# Side-chain substitutions in a minibinder against a Shewanella BRO family protein

The target is a BRO family protein from Shewanella.

Target sequence: MRVVPDFKDGQPYFVAKDVAETLGFTHVPKANALCPSRVVLKKSEVCTAKVQTLFDSKTQPSVTLIPESDLYRLVMRSKLPSAQAFQDWVCGTVLPAIRKDGAYIMGEEKGINWK

Starting binder sequence: MGYFARLLYRHIREMKRLGRHNSRLRRLAESGERFIRRLEREYPPSAVEVMAAAFAYALKRATRLIMAQ

A model of the two together, with the target as the first chain:
Amino acid sequence: MRVVPDFKDGQPYFVAKDVAETLGFTHVPKANALCPSRVVLKKSEVCTAKVQTLFDSKTQPSVTLIPESDLYRLVMRSKLPSAQAFQDWVCGTVLPAIRKDGAYIMGEEKGINWK
Amino acid sequence: MGYFARLLYRHIREMKRLGRHNSRLRRLAESGERFIRRLEREYPPSAVEVMAAAFAYALKRATRLIMAQ
């Protein structure tokens, strides 16, 4: 799986095709549509060595990158047993642990679990 | 061992160190370690690497939120 560390705002970005294929998505453009924060890099616009290695020399005129948030979106939609195991862990362990400290990360409501 | 699995184990070690004074961090780190070891036993290396990436960043985010309290 190809990744660009510190691609934008100090955050890692992942090659969406690599993630989607590993997670069992059969139609990469449909998987990309699930990623609202995706960034499309065109081969003609690449100017740094950090991202030049992302391009498949065979046919790829562009590469789609996704941040961590879109990685989770793909994992949450995957039917693969490994992805479902991660879903169970997040919902059953990670989110409950955050909630017990009173931190609230859900949307526009006043934080039910705000400090 | 792949790149993201190594990254995840490094972060778990950091969480255990920080968890000397925070039982939630320690329990979360121990849960995460059990999860990645299960993945390594049961799934092909490519699936382990994608899941380890998601897992490392999920734990990193959770650690930041807990420490910001």

Every structure and every effect on binding described here is predicted by computation, not measured.

## Design 1: Leu28Phe

Leu28, in the binder's second helix, rests against target Val94 and Ala97. With phenylalanine in its place, computed binding goes down, and the starting design remains the running best. The variant cannot be placed reliably on the target, but a rigid aromatic ring is plausibly too bulky for this site.

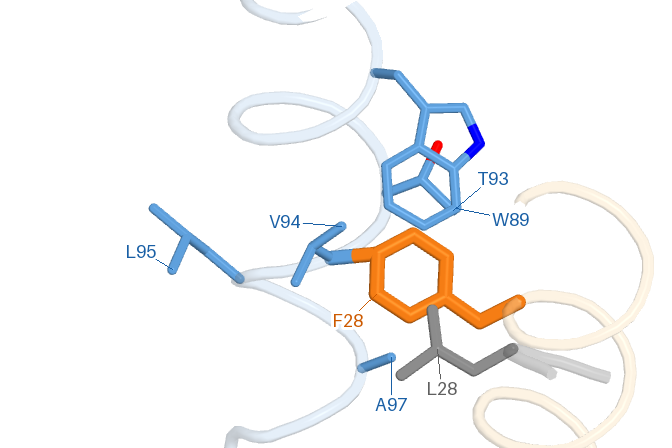
Leu28Phe, with the old side chain in gray, the new one in orange, and target residues including Trp89, Val94 and Ala97 in blue. Only one of the repeated predictions is pictured each time, with dashes for its possible hydrogen bonds; the text goes by what most predictions agree on, which may be fewer bonds.

## Design 2: Ala54Glu

Glutamate replaces Ala54, whose methyl group projects from the binder's third helix toward target Leu71, Tyr72 and Phe86. Computed binding goes down, and alanine stays. No dependable complex emerges; the likely difficulty is burying a larger, charged group among mostly nonpolar side chains.

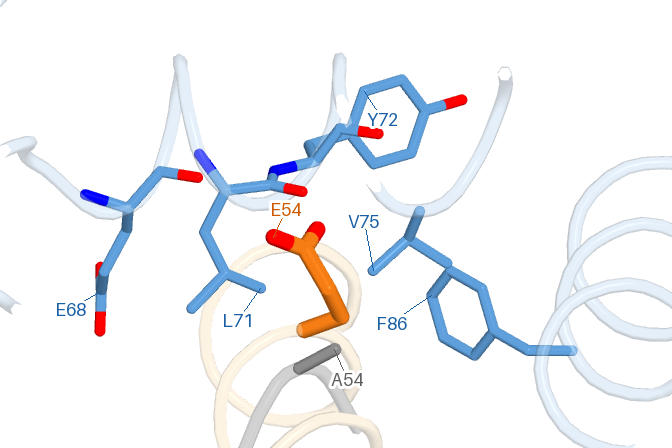
Ala54Glu beside target Leu71, Tyr72 and Phe86.

## Design 3: Arg24Phe

In the second helix, binder Arg24 hydrogen-bonds to the backbone of target Ala97 and lies against Asp101, forming a salt bridge. Substituting phenylalanine sends computed binding down, so arginine is retained. The new contacts are uncertain, but a phenyl ring can make neither polar interaction, which probably accounts for the loss.

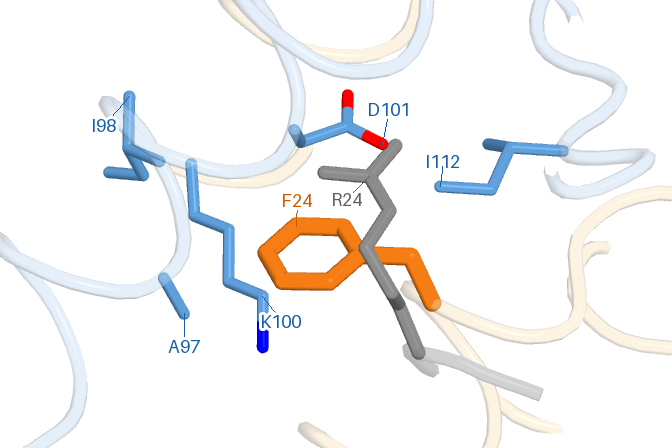
Arg24Phe near target Ala97, Ile98 and Asp101.

## Design 4: Ala47Ser

Ala47, in the binder's third helix, only grazes target Thr22 and Ser82. When it becomes serine, computed binding holds about steady, and the substitution is not kept. The new hydroxyl hydrogen-bonds to Ser82, perhaps repaying little more than the cost of giving up a bond to water.

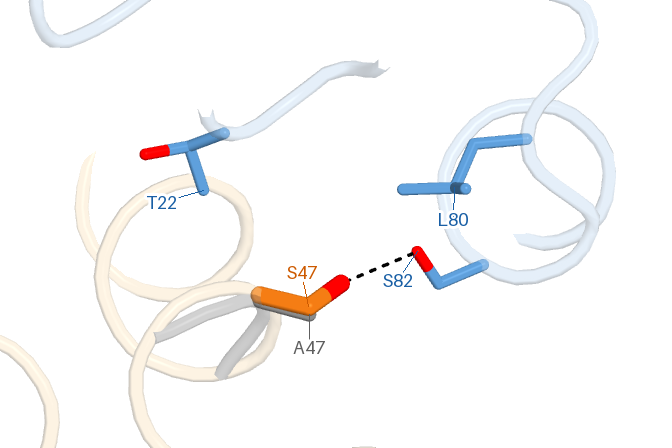
Ala47Ser with target Thr22, Leu80 and Ser82.

## Design 5: Tyr57Arg

Arginine replaces Tyr57, a third-helix residue that touches target Pro12, Phe14 and Glu68. Computed binding goes up, and this design becomes the running best.

Arg57 lies along target Ser69 and Tyr72. Elsewhere, binder Val50, Met51 and Ala53 gain contacts with target Met1, Val75 and Leu71, respectively. Binder Ala58 loses its backbone hydrogen bond to Tyr72, and binder Arg61 its salt bridge to Glu68. The helix appears to settle differently, with added packing outweighing the lost polar bonds.

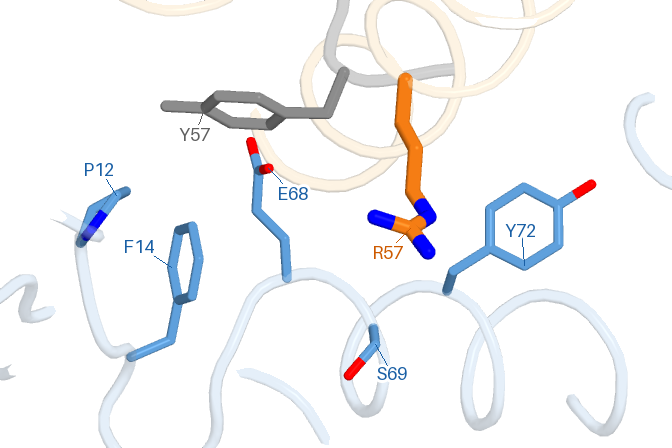
Tyr57Arg among target Pro12, Phe14, Glu68, Ser69 and Tyr72.

## Design 6: Gln69Asp

The binder's terminal residue, Gln69, hydrogen-bonds to the backbone of target Ile98. Aspartate here leaves computed binding essentially unchanged, so glutamine stays. Asp69 instead meets target Lys100 in a salt bridge, apparently trading one polar contact for another of similar worth.

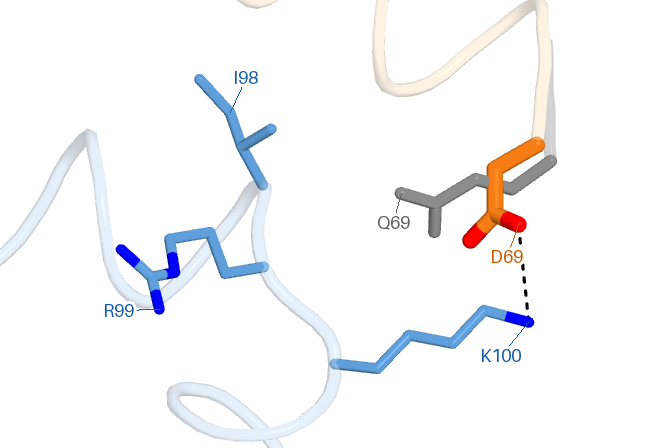
Gln69Asp beside target Ile98, Arg99 and Lys100.

## Design 7: Arg24Phe

Phenylalanine again replaces binder Arg24, now in the design carrying Arg57, where Arg24 hydrogen-bonds to the backbone of target Ala97. Computed binding drops sharply, and the running best stands. No reliable bound arrangement is predicted. Because the arginine has no salt bridge to target Asp101 in this background, its backbone bond seems important in its own right.

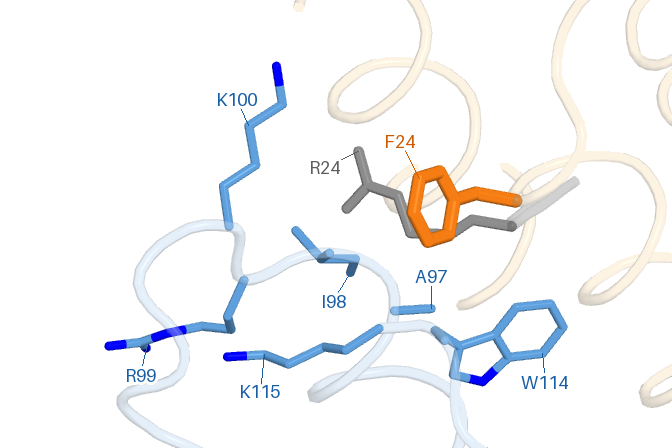
Arg24Phe near target Ala97, Ile98, Arg99 and Lys100.

## Design 8: Gly32Met

Gly32, in the binder's second helix, makes only glancing contact with target Trp89. A change to methionine brings computed binding down steeply, and glycine is kept. The variant's placement is uncertain, but the absence of a side chain here may be what leaves room for the target's large indole ring.

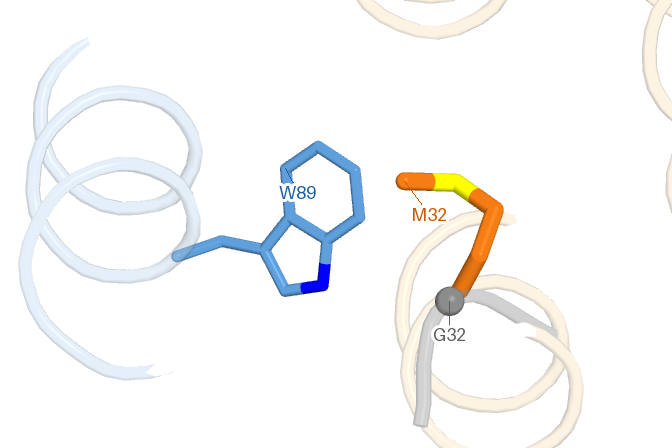
Gly32Met next to target Trp89.

## Design 9: Met51Ala

From the third helix, binder Met51 reaches target Val75, Ser82, Ala83 and Phe86. Shortening it to alanine causes a large fall in computed binding, so methionine remains. There is no trustworthy model of the new complex, although a methyl group presumably leaves much of this hydrophobic site unfilled.

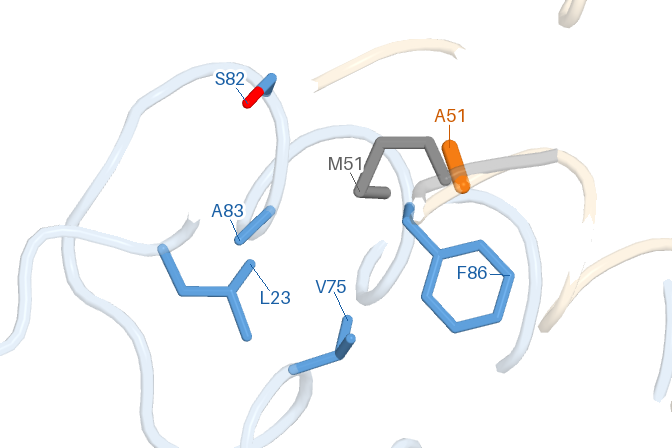
Met51Ala among target Val75, Ser82, Ala83 and Phe86.

## Design 10: Arg57Leu

Leucine takes the place of binder Arg57, which runs from the third helix alongside target Ser69 and Tyr72. Computed binding goes down, and arginine is carried forward.

Leu57 touches target Phe14 and Glu68, as tyrosine does. The backbone bond from binder Ala58 to Tyr72 returns, and binder Leu28 and Arg61 pick up target Thr93 and Glu68, respectively. However, binder Ala53 loses target Leu71, and binder Ala54 loses target Val75. Both leucine and tyrosine thus seem to favor a less productive seating of the helix than arginine does.

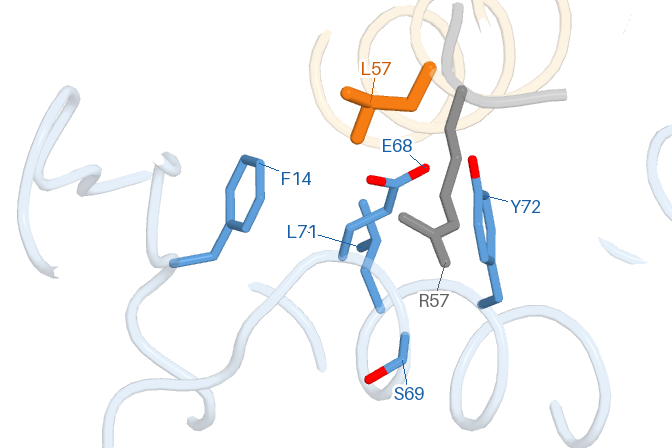
Arg57Leu with target Phe14, Glu68, Ser69 and Tyr72.

## Design 11: Ala47Glu

In the running best, third-helix Ala47 merely brushes target Thr22. With glutamate there, computed binding goes up by a wide margin, giving a new running best.

Glu47 lies against target Leu80 and hydrogen-bonds to Ser82. Serine also bonds to Ser82, without benefit in the starting background, so the advantage probably comes from glutamate's longer reach to Leu80 or from a stronger bond made by its charged carboxylate.

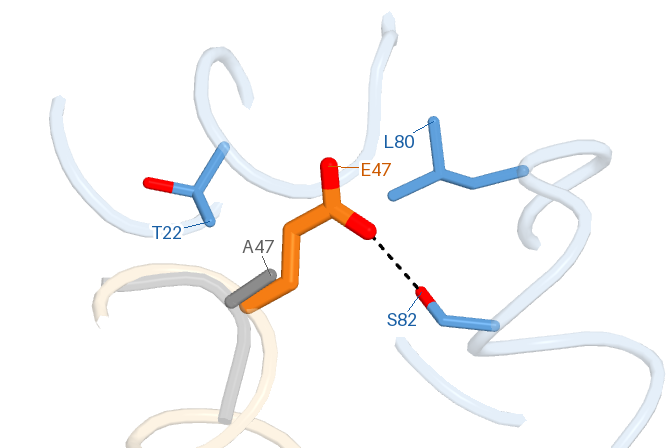
Ala47Glu with target Thr22, Leu80 and Ser82.

## Design 12: Leu28Val

Binder Leu28, in the second helix, now spans target Trp89 and Val94. Computed binding declines when valine replaces it, and leucine stays. Val28 keeps Trp89 but no longer reaches Val94, while binder Leu39 gains a contact with target Ser82. Since the larger phenylalanine also lowers computed binding, the site appears to select for leucine's size and shape.

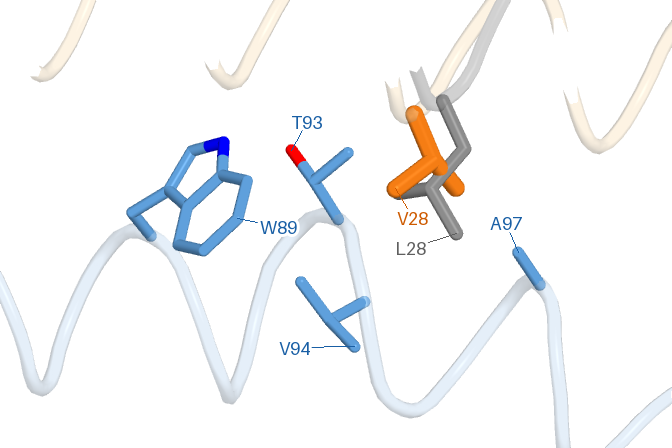
Leu28Val facing target Trp89, Thr93, Val94 and Ala97.

## Design 13: Leu65Tyr

Toward the end of the third helix, binder Leu65 leans on target Ile98. Exchanging it for tyrosine makes no appreciable difference to computed binding, and the running best is unchanged. Tyr65 touches the same isoleucine, suggesting that the extra bulk and hydroxyl find no further partner.

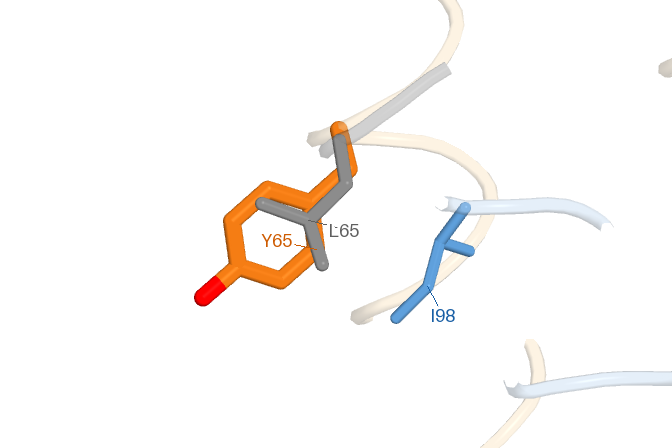
Leu65Tyr against target Ile98.

## Design 14: Tyr43Phe

Tyr43, in the loop between the binder's second and third helices, covers target Pro81 and Ser82. Computed binding stays about level with phenylalanine, which is not adopted. Both contacts persist, so the ring probably matters more than its hydroxyl.

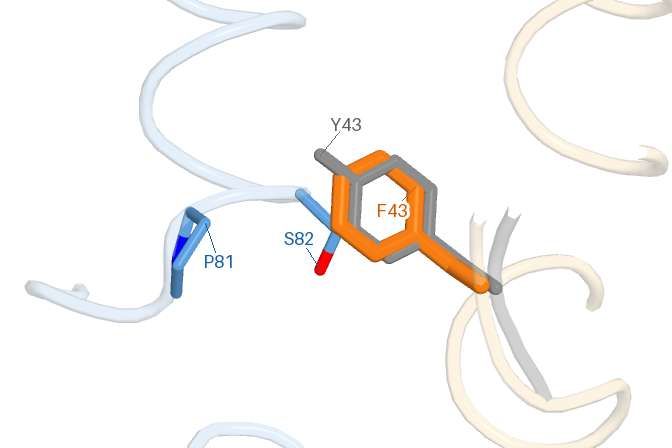
Tyr43Phe beside target Pro81 and Ser82.

## Design 15: Leu65Val

Valine replaces binder Leu65, the third-helix neighbor of target Ile98. Computed binding hardly moves, and leucine is retained. Val65 still reaches Ile98. Taken with the tyrosine variant, this suggests a contact that tolerates a range of side-chain sizes.

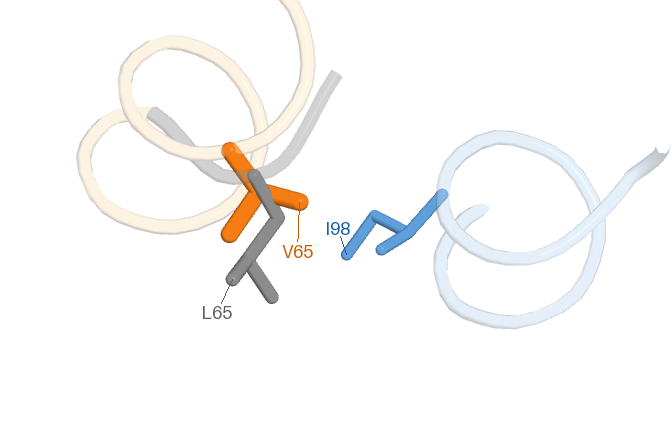
Leu65Val against target Ile98.

## Design 16: Phe4Met

Phe4, in the binder's first helix, contacts target Met1, Val3 and Phe14. On substitution with methionine, computed binding rises, and the design takes over as the running best.

Met4 keeps only Phe14, while binder Lys60 gains a salt bridge to target Glu68. Binder Val50 loses target Met1, and binder Ala62 and Leu65 lose target Ile98. A flexible side chain may let the binder shift toward the salt bridge, but these contacts do not clearly explain the gain.

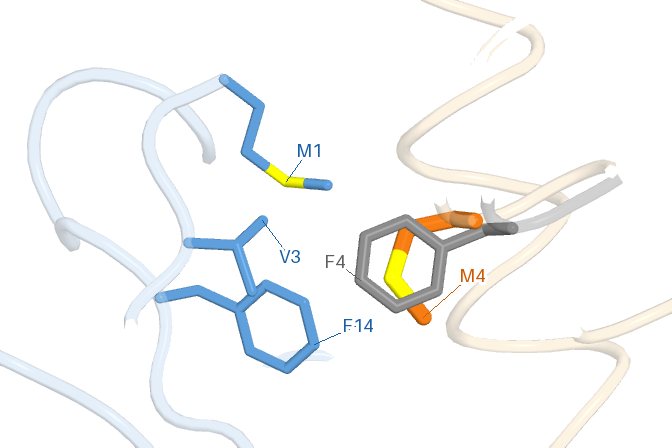
Phe4Met near target Met1, Val3 and Phe14.

## Design 17: Phe55Met

Methionine replaces Phe55, which extends from the binder's third helix to target Phe86 and Trp89. Computed binding goes up, and the substitution joins the running best.

Met55 touches the same aromatic residues. In addition, binder Arg24 gains a hydrogen bond to the backbone of target Ile98, and binder Val50 and Met51 pick up target Leu71 and Phe86, respectively. A pliable thioether chain may fit the rings more easily than another ring does, letting other parts of the binder draw closer.

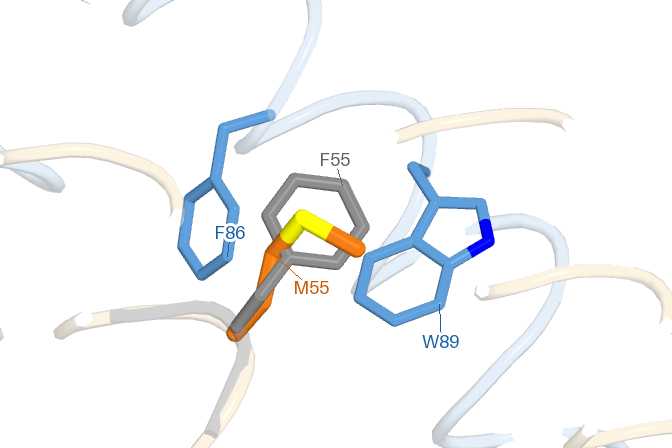
Phe55Met against target Phe86 and Trp89.

## Design 18: Arg38Leu

Arg38, in the binder's second helix, is in marginal contact with target Ala85. Leucine here leaves computed binding much the same and is not carried forward. It has no persistent partner on the target, consistent with a position that contributes little to the interface.

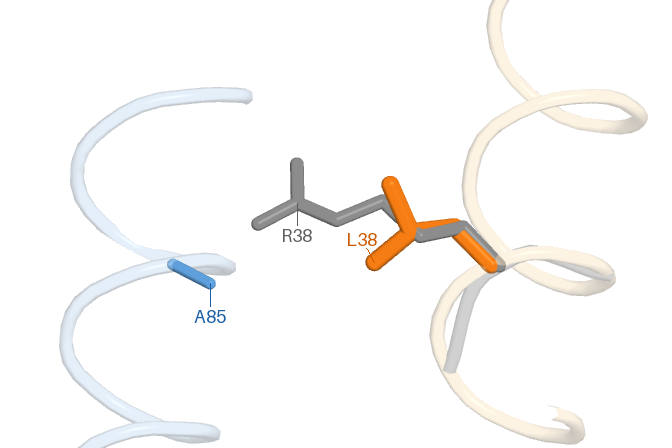
Arg38Leu near target Ala85.

## Design 19: Glu49Asp

Binder Glu49, in the third helix, just skims target Met1. Computed binding shows no real change with the shorter aspartate, so glutamate stays. Asp49 is similarly peripheral, although binder Val50 loses its contact with target Leu71. The length of this acidic side chain seems to matter little.

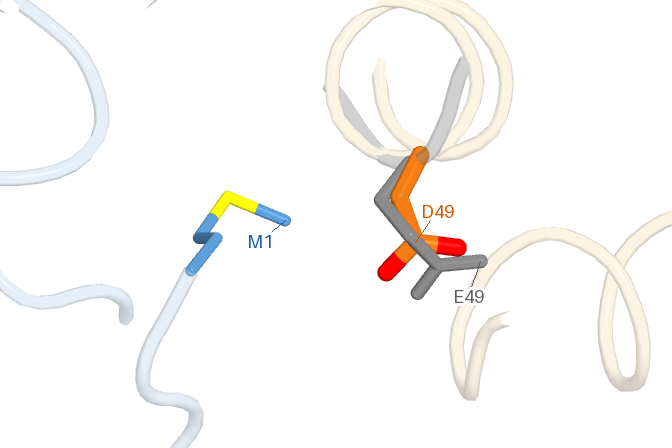
Glu49Asp near target Met1.

## The best design overall

Design 17 is the best of the series. It carries Phe4Met, Ala47Glu, Phe55Met and Tyr57Arg, its computed binding is far above that of the starting design, and its interface is predicted with confidence.

Final binder sequence: MGYMARLLYRHIREMKRLGRHNSRLRRLAESGERFIRRLEREYPPSEVEVMAAAMARALKRATRLIMAQ

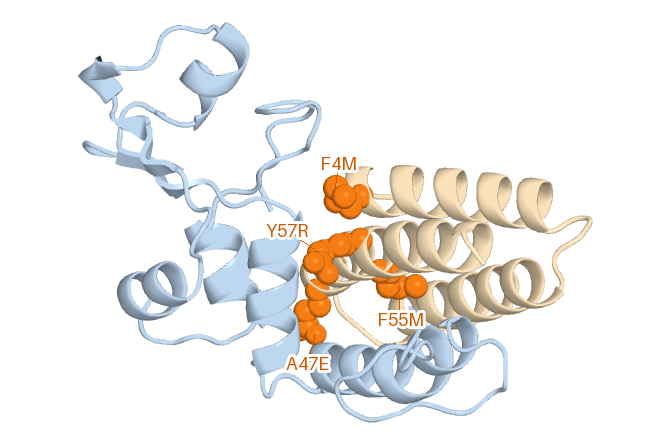
The whole final complex, with the target in pale blue, the binder in pale orange, and the side chains that differ from the start as orange spheres.

## What this target wants from a binder

The predictions favor a closely fitted nonpolar face on the binder's third helix, set against target Leu71, Val75, Phe86 and Trp89. Within it, they prefer long, flexible methionines at positions 51 and 55 and a small alanine at 54. Methionine is also preferred to phenylalanine at binder position 4, beside target Phe14. On the second helix, leucine at 28 and glycine at 32 suit the target surface around Trp89 and Val94.

Around this core, the predictions favor long, charged side chains that can pack or hydrogen-bond. Binder Glu47 reaches target Leu80 and Ser82, binder Arg57 lies along target Ser69 and Tyr72, and binder Arg24 bonds to the target backbone at Ala97 and Ile98. Binder positions 38, 43, 49, 65 and 69 accept the substitutions tried with little computed effect.

The changes to avoid, on these predictions, are above all trimming Met51 to alanine, adding bulk at Gly32 and replacing Arg24 with a nonpolar ring. Also disfavored are glutamate at 54, tyrosine or leucine at 57, and either phenylalanine or valine in place of leucine at 28.